The target was a PAAR domain-containing protein from Gammaproteobacteria.

Target sequence: MKINSQQAEGLMQQYTNEITPEINEAQSQPPYDEELLSLCDDKTRKELEEIKKQHLSRPLAHIFRFAVVGSLTRRGGVIRHASGGATTGGLQVARVGDKVVYADGSESTIISGAGKARIMQGASAAPVGSMLDNGDEIISTPQSCSKLVFREGCELPEGFLTVSGSKH

Starting minibinder sequence: PRRRRRRRFSEADIIELLFDLISFAVPPAYLNELIEILENEDESLEEILRRLLEKLKEDKKKDKASKRFRVLFDLVNHILGYIREEER

Backbone model:
Amino acid sequence: MKINSQQAEGLMQQYTNEITPEINEAQSQPPYDEELLSLCDDKTRKELEEIKKQHLSRPLAHIFRFAVVGSLTRRGGVIRHASGGATTGGLQVARVGDKVVYADGSESTIISGAGKARIMQGASAAPVGSMLDNGDEIISTPQSCSKLVFREGCELPEGFLTVSGSKH
Amino acid sequence: PRRRRRRRFSEADIIELLFDLISFAVPPAYLNELIEILENEDESLEEILRRLLEKLKEDKKKDKASKRFRVLFDLVNHILGYIREEER
């Protein structure tokens, strides 16, 4: 059961940081297809195969998808505008300092993000999991591809998704 | 039937592919500068690809992961070639 004040507007497919069987399957394959691979010479194809084997040897530990215009928060807010000047899938990527708008017209401000893992014109990009100044949290995003992927053996950067780690 | 042979990629589709390729090949410590190149709203897709190639060329000279940057360079270069043919 999922209810929010934006039910009539929330027709966009939403994605979270959950590692689903579908994500595991997708991440078990390289992002390039046979067409792109067929354009490469033998040396590049062999090296891609080596990278693929090394890459796929470690299971996923965490993913963090970046929030964009249309991302939703736990208390029913939505990101209507993003100021970083970057897009993914045609949607502007959110960063610390961007606003979340609620059905009653009030706003909150994104105050934590990816830290130095992704900086957009001086402010950290905001993945799903970023905090707002009213205690709310970004919980989903309408794009699936722009994400940070951490495999086992890789620790999260210190301060990732914290207010102190997102200040520069 | 040509609908499968001639796939049309939107600019957003290609940026998405580039993000996935970078994330696949490049260790997280090097992602920020490459992703910043993809985020340039004022440049055409061809300009973005050329700047990305320049950066990858520089990174493969300086970095212990040079094989990964060279491979990514080759993939991006083929994508650029594809775009030039579609634009003709």

All complexes were modelled, and the binding outcomes drawn from them are predictions rather than measurements.

## Design 1: D20M

D20, in helix 1 of the binder, rested against target P31. Its mutation to methionine was expected to reduce affinity, and the starting sequence remained the working design. The variant could not be placed reliably on the target, so its contacts offered no explanation.

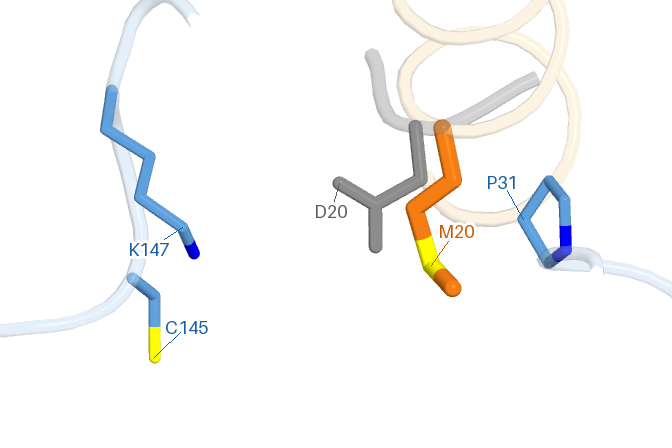
D20M beside target P31, C145 and K147, with the old side chain in gray, the new one in orange and target residues in blue. The close-ups each come from a single predicted structure, whose polar contacts are dashed; some don't hold up in repeat predictions, and the text doesn't count them.

## Design 2: S23N

S23N lengthened a helix 1 residue that only grazed target H55. Predicted affinity was much higher, and this became the working design. N23 hydrogen-bonded to the backbone of target K147 and V149 and lay against V149. The binder shifted, bringing its L17 to target P31, its F19 to target C145 and its D20 into a salt bridge with target K147. An amide can both donate and accept hydrogen bonds, which probably let it anchor helix 1 to this target strand.

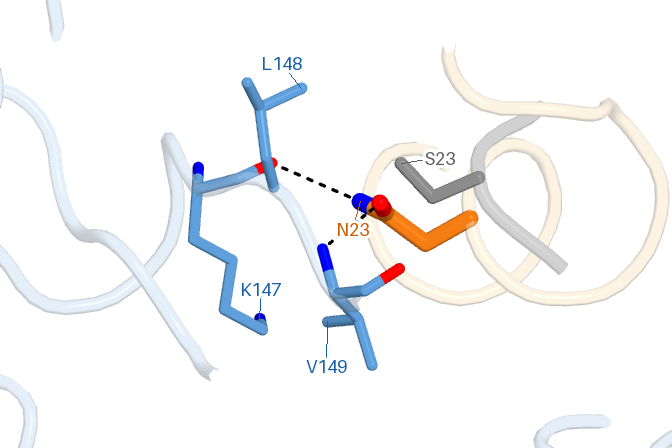
S23N with target K147, L148 and V149.

## Design 3: I35E

Binder I35, in helix 2, leaned on target R118. I35E was predicted to destabilize the complex markedly and was discarded. The glutamate kept the contact and added a salt bridge to R118, but binder F19 moved from target C145 and S146 to R118, and binder D20 lost its bridge to target K147. The new charge pair apparently could not repay the disturbance to helix 1.

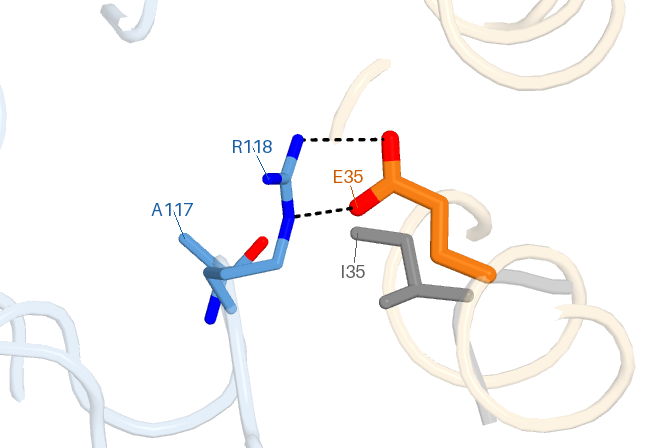
I35E with target A117 and R118, the earlier binder superposed on the new pose.

## Design 4: R70Q/V71H

In helix 4, binder R70 formed a salt bridge with target E47 near the like-charged K43, while binder V71 sat against target T44, E47 and L48. R70Q/V71H was expected to reduce affinity sharply and was not kept. No dependable binding arrangement emerged. Loss of the charge or crowding by the larger, more polar histidine could have been responsible, but the mutations were not tested separately.

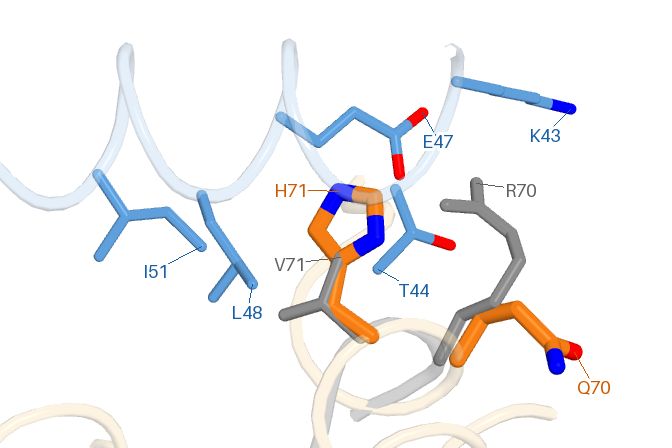
R70Q/V71H superposed on the earlier pose, with target K43, T44, E47, L48 and I51.

## Design 5: F24Y/E41P

Binder F24, in helix 1, contacted target P30, P31, Y32, I51, K52, H55 and L56, and binder loop residue E41 touched target T87. F24Y/E41P was predicted to stabilize the complex, and both mutations joined S23N in the working design.

Y24 kept the backbone hydrogen bond to H55 and the packing, except with K52 and L56, while P41 still met T87. Binder R70 gained contact with target K43 and a hydrogen bond to target T44. Tyrosine may have suited a partly exposed aromatic site, or proline may have stiffened the loop, but neither could be credited alone.

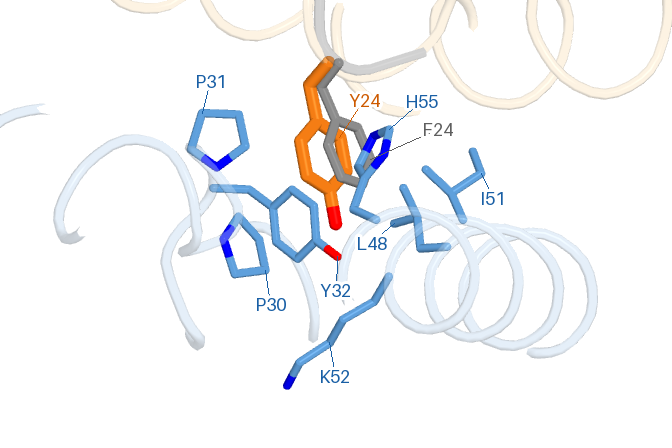
F24Y among target P30, P31, Y32, I51, K52 and H55.

## Design 6: K67T/V71T

Threonine replaced two helix 4 residues: K67, salt-bridged to target E47, and V71, lodged against target T44, E47 and L48. Predicted affinity was essentially unchanged, and the working design stood. T67 hydrogen-bonded to E47, T71 kept the valine's neighbours, and binder D74 gained a hydrogen bond to the backbone of target D41. Threonine's resemblance to valine in size and branching probably preserved the fit at position 71.

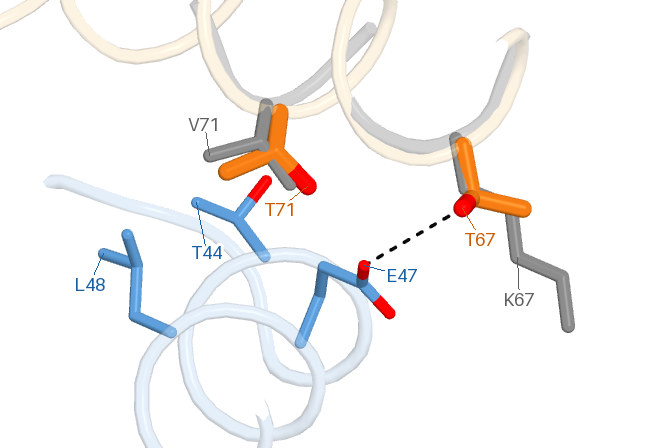
K67T/V71T with target T44, E47 and L48.

## Design 7: K67T/H78I

K67T, which removed the lysine paired with target E47, was next combined with H78I. Binder H78, in helix 4, touched target L39 and C40 and hydrogen-bonded to the L39 backbone. The pair was expected to leave affinity about the same and was not adopted. T67 still touched E47, and I78 met target L36, L39 and C40, while binder V71 and I79 lost contact with target T44 and L36, respectively. New nonpolar packing may have balanced the losses.

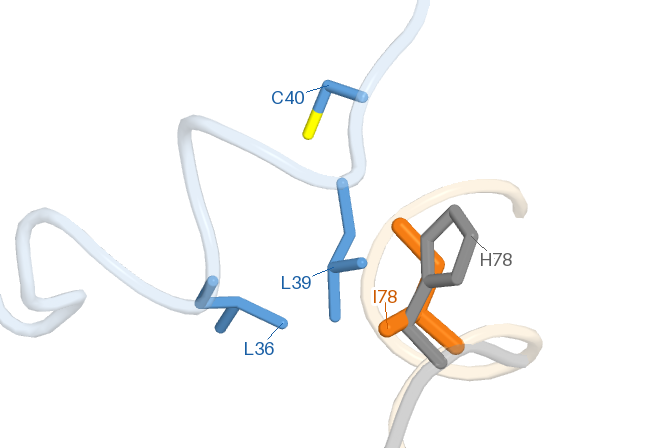
H78I with target L36, L39 and C40.

## Design 8: N23W

N23W put tryptophan in place of the binder asparagine bonded to the backbone of target K147 and V149. Predicted affinity was far lower, so N23 was retained. W23 lay against target A117, L148 and F150 without those hydrogen bonds. The binder moved: its F9 reached target E35, L36 and L39, while its E16 and F19 left target C145 and its L17 left target P31. The bulky ring evidently could not reproduce the amide's hold on the strand.

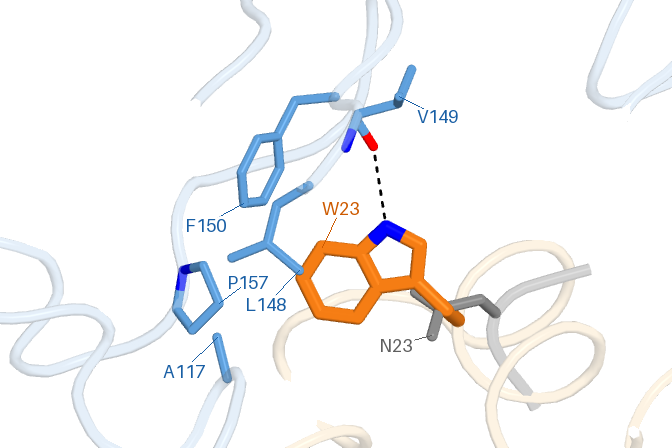
N23W with target A117, L148, V149 and F150, the earlier binder overlaid on the new pose.

## Design 9: H78I

Tested alone, H78I replaced the binder histidine that contacted target C40 and bonded to the backbone of target L39. It was predicted neither to stabilize nor to destabilize the complex appreciably, and was set aside. I78 again touched target L36, L39 and C40, while binder I79 lost target L36 and binder L21 lost target Y32. Hydrophobic contact seemed an adequate substitute for the hydrogen bond, with no net benefit.

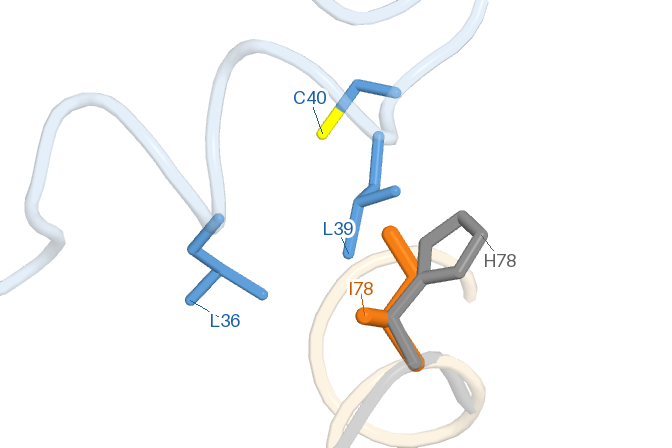
H78I beside target L36, L39 and C40.

## Design 10: K67T

On its own, K67T removed the helix 4 charge that paired with target E47. Predicted affinity stayed level, and the working design kept its lysine. T67 remained against E47 without a salt bridge. That bridge therefore probably contributed little, as is common for ion pairs exposed to water.

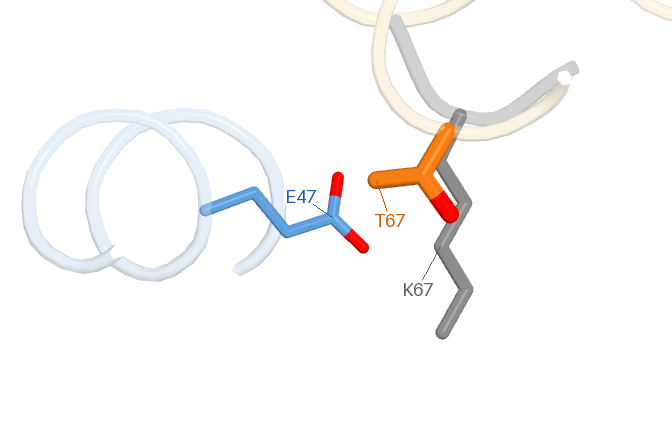
K67T with target E47.

## Design 11: E39W

Binder E39, in helix 2, formed a salt bridge with target R118, a hydrogen bond to target S146 and a backbone-to-backbone hydrogen bond with target T87, and nestled against T87 and T88. E39W was expected to reduce affinity greatly and was rejected. W39 instead contacted target F66, A114 and L148. Binder N32 and I35 lost target R118, and N32 also lost its bond to target I119. Hydrophobic bulk apparently could not replace the polar network around the glutamate.

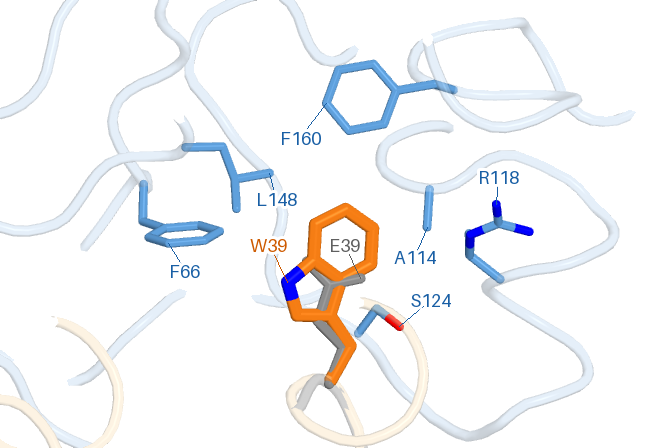
E39W with target F66, A114, R118 and L148, the earlier binder superposed on the new pose.

## Design 12: R2K/E36N

Binder R2, in the N-terminal loop, had no persistent target contact, and binder E36, in helix 2, only brushed target R118. With R2K/E36N, predicted affinity was about the same, and neither mutation was carried forward. K2 likewise found no stable partner, whereas N36 hydrogen-bonded to R118 and the backbone of target I119. These bonds may have done little more than replace bonds to water.

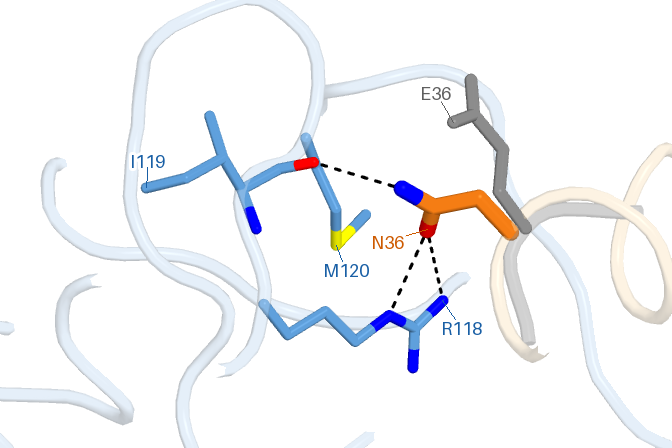
E36N with target R118, I119 and M120.

## Design 13: F19Y/D20Q

In helix 1, binder F19 covered target C145 and S146, while binder D20 touched target P31 and formed a salt bridge with target K147. F19Y/D20Q was predicted to destabilize the complex strongly and was dropped. Y19 only skimmed S146, and Q20 kept P31 but lost the bridge. The binder shifted, its E16 leaving C145, its L17 and L21 leaving P31, and its D74 approaching the like-charged target E47, despite new contacts with target I51 and I119. The added hydroxyl, the missing charge or both may have unseated helix 1.

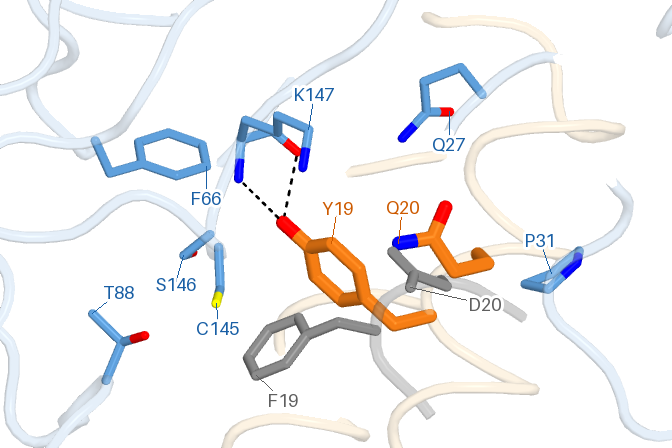
F19Y/D20Q with target P31, C145, S146 and K147.

## Design 14: E39I

E39I placed a branched, nonpolar residue where the binder glutamate engaged target T87, T88, R118 and S146. Predicted affinity was much lower, and E39 stayed. I39 touched only target A117, and the binder was displaced. Its K67 gained a salt bridge to target E50, but its E16 and F19 lost target C145, and F19 also lost S146. Since hydrophobic residues of different sizes both fared poorly here, the glutamate's polar interactions were probably what mattered.

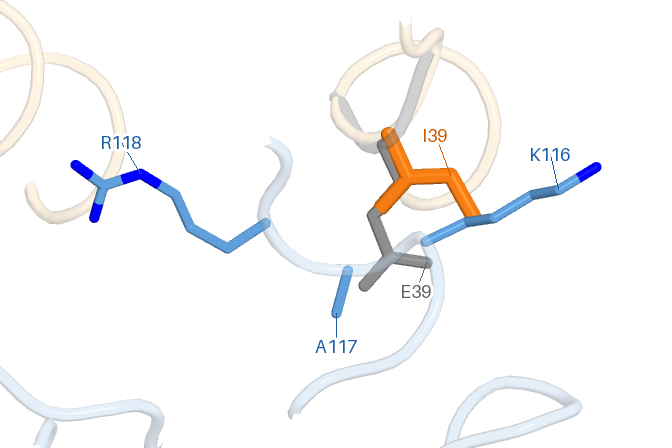
E39I with target K116, A117 and R118, the earlier binder overlaid on the new pose.

## Design 15: A25I/E36N

Binder A25, in helix 1, and E36, in helix 2, made only marginal contact with target I51 and R118, respectively. A25I/E36N was expected to have little effect on affinity and was not retained. I25 scarcely reached target L48 and I51, while N36 again bonded to R118 and the backbone of target I119. Binder Y24 lost target Y32, and binder V71 lost target T44. Both mutated positions seemed peripheral to the interface.

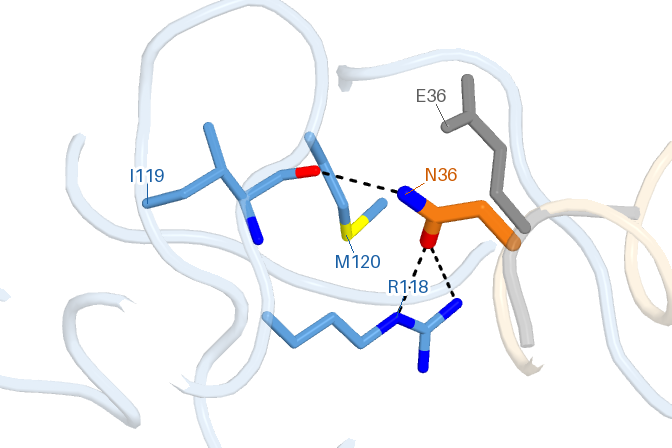
E36N beside target R118, I119 and M120.

## Design 16: N32S

Binder N32, in helix 2, lay against target R118 and hydrogen-bonded to the backbone of target I119. N32S left the predicted stability of the complex roughly unchanged, and the working design kept N32. The shorter serine made only glancing contact with target A117, R118 and I119, suggesting that the asparagine's hydrogen bond was dispensable.

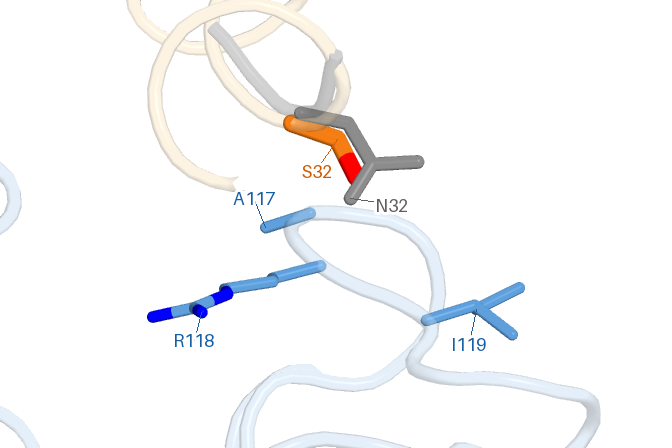
N32S with target A117, R118 and I119.

## Design 17: F19H/K67R

F19H/K67R altered the helix 1 ring resting on target C145 and S146 and the helix 4 lysine paired with target E47. Predicted affinity was comparable to that of the working design, which was kept. H19 and R67 preserved those interactions, and binder P41 gained contact with target G85. Keeping a flat ring and a positive charge probably made both mutations conservative.

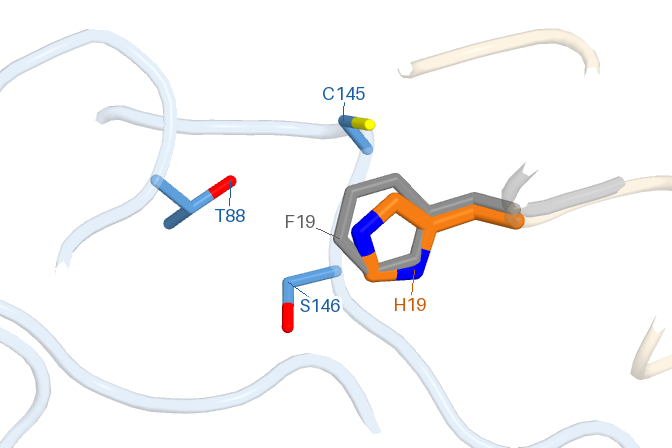
F19H with target T88, C145 and S146.

## Final design and interface preferences

The best was design 5, carrying S23N/F24Y/E41P. Its predicted affinity was far higher than that of the starting minibinder, and its interface was modelled with confidence.

Final sequence: PRRRRRRRFSEADIIELLFDLINYAVPPAYLNELIEILENPDESLEEILRRLLEKLKEDKKKDKASKRFRVLFDLVNHILGYIREEER

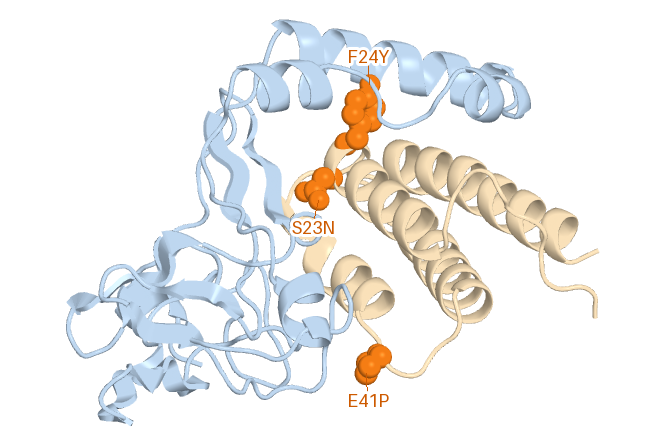
The final complex, with the target in pale blue, the binder in pale orange and the S23N/F24Y/E41P side chains as orange spheres.

The predictions favored precisely placed polar anchors on the binder: asparagine at 23 for the backbone of target K147 and V149, and glutamate at 39 for target T87, R118 and S146. Around these, they favored aspartate at 20 near target K147, isoleucine at 35 against target R118, and Y24 together with P41, the aromatic ring lying among target P30, P31, Y32, I51 and H55. Binder position 19 accepted phenylalanine or histidine, and position 71 a compact valine or threonine. Positions 25, 32, 36, 67 and 78 tolerated the mutations tried without benefiting.

The predictions disfavored tryptophan at 23, hydrophobic residues at 39, methionine at 20 and glutamate at 35, as well as the pairs F19Y/D20Q and R70Q/V71H. New salt bridges or hydrophobic contacts were not expected to enhance affinity when they came at the cost of helix 1's hold on target C145 to V149.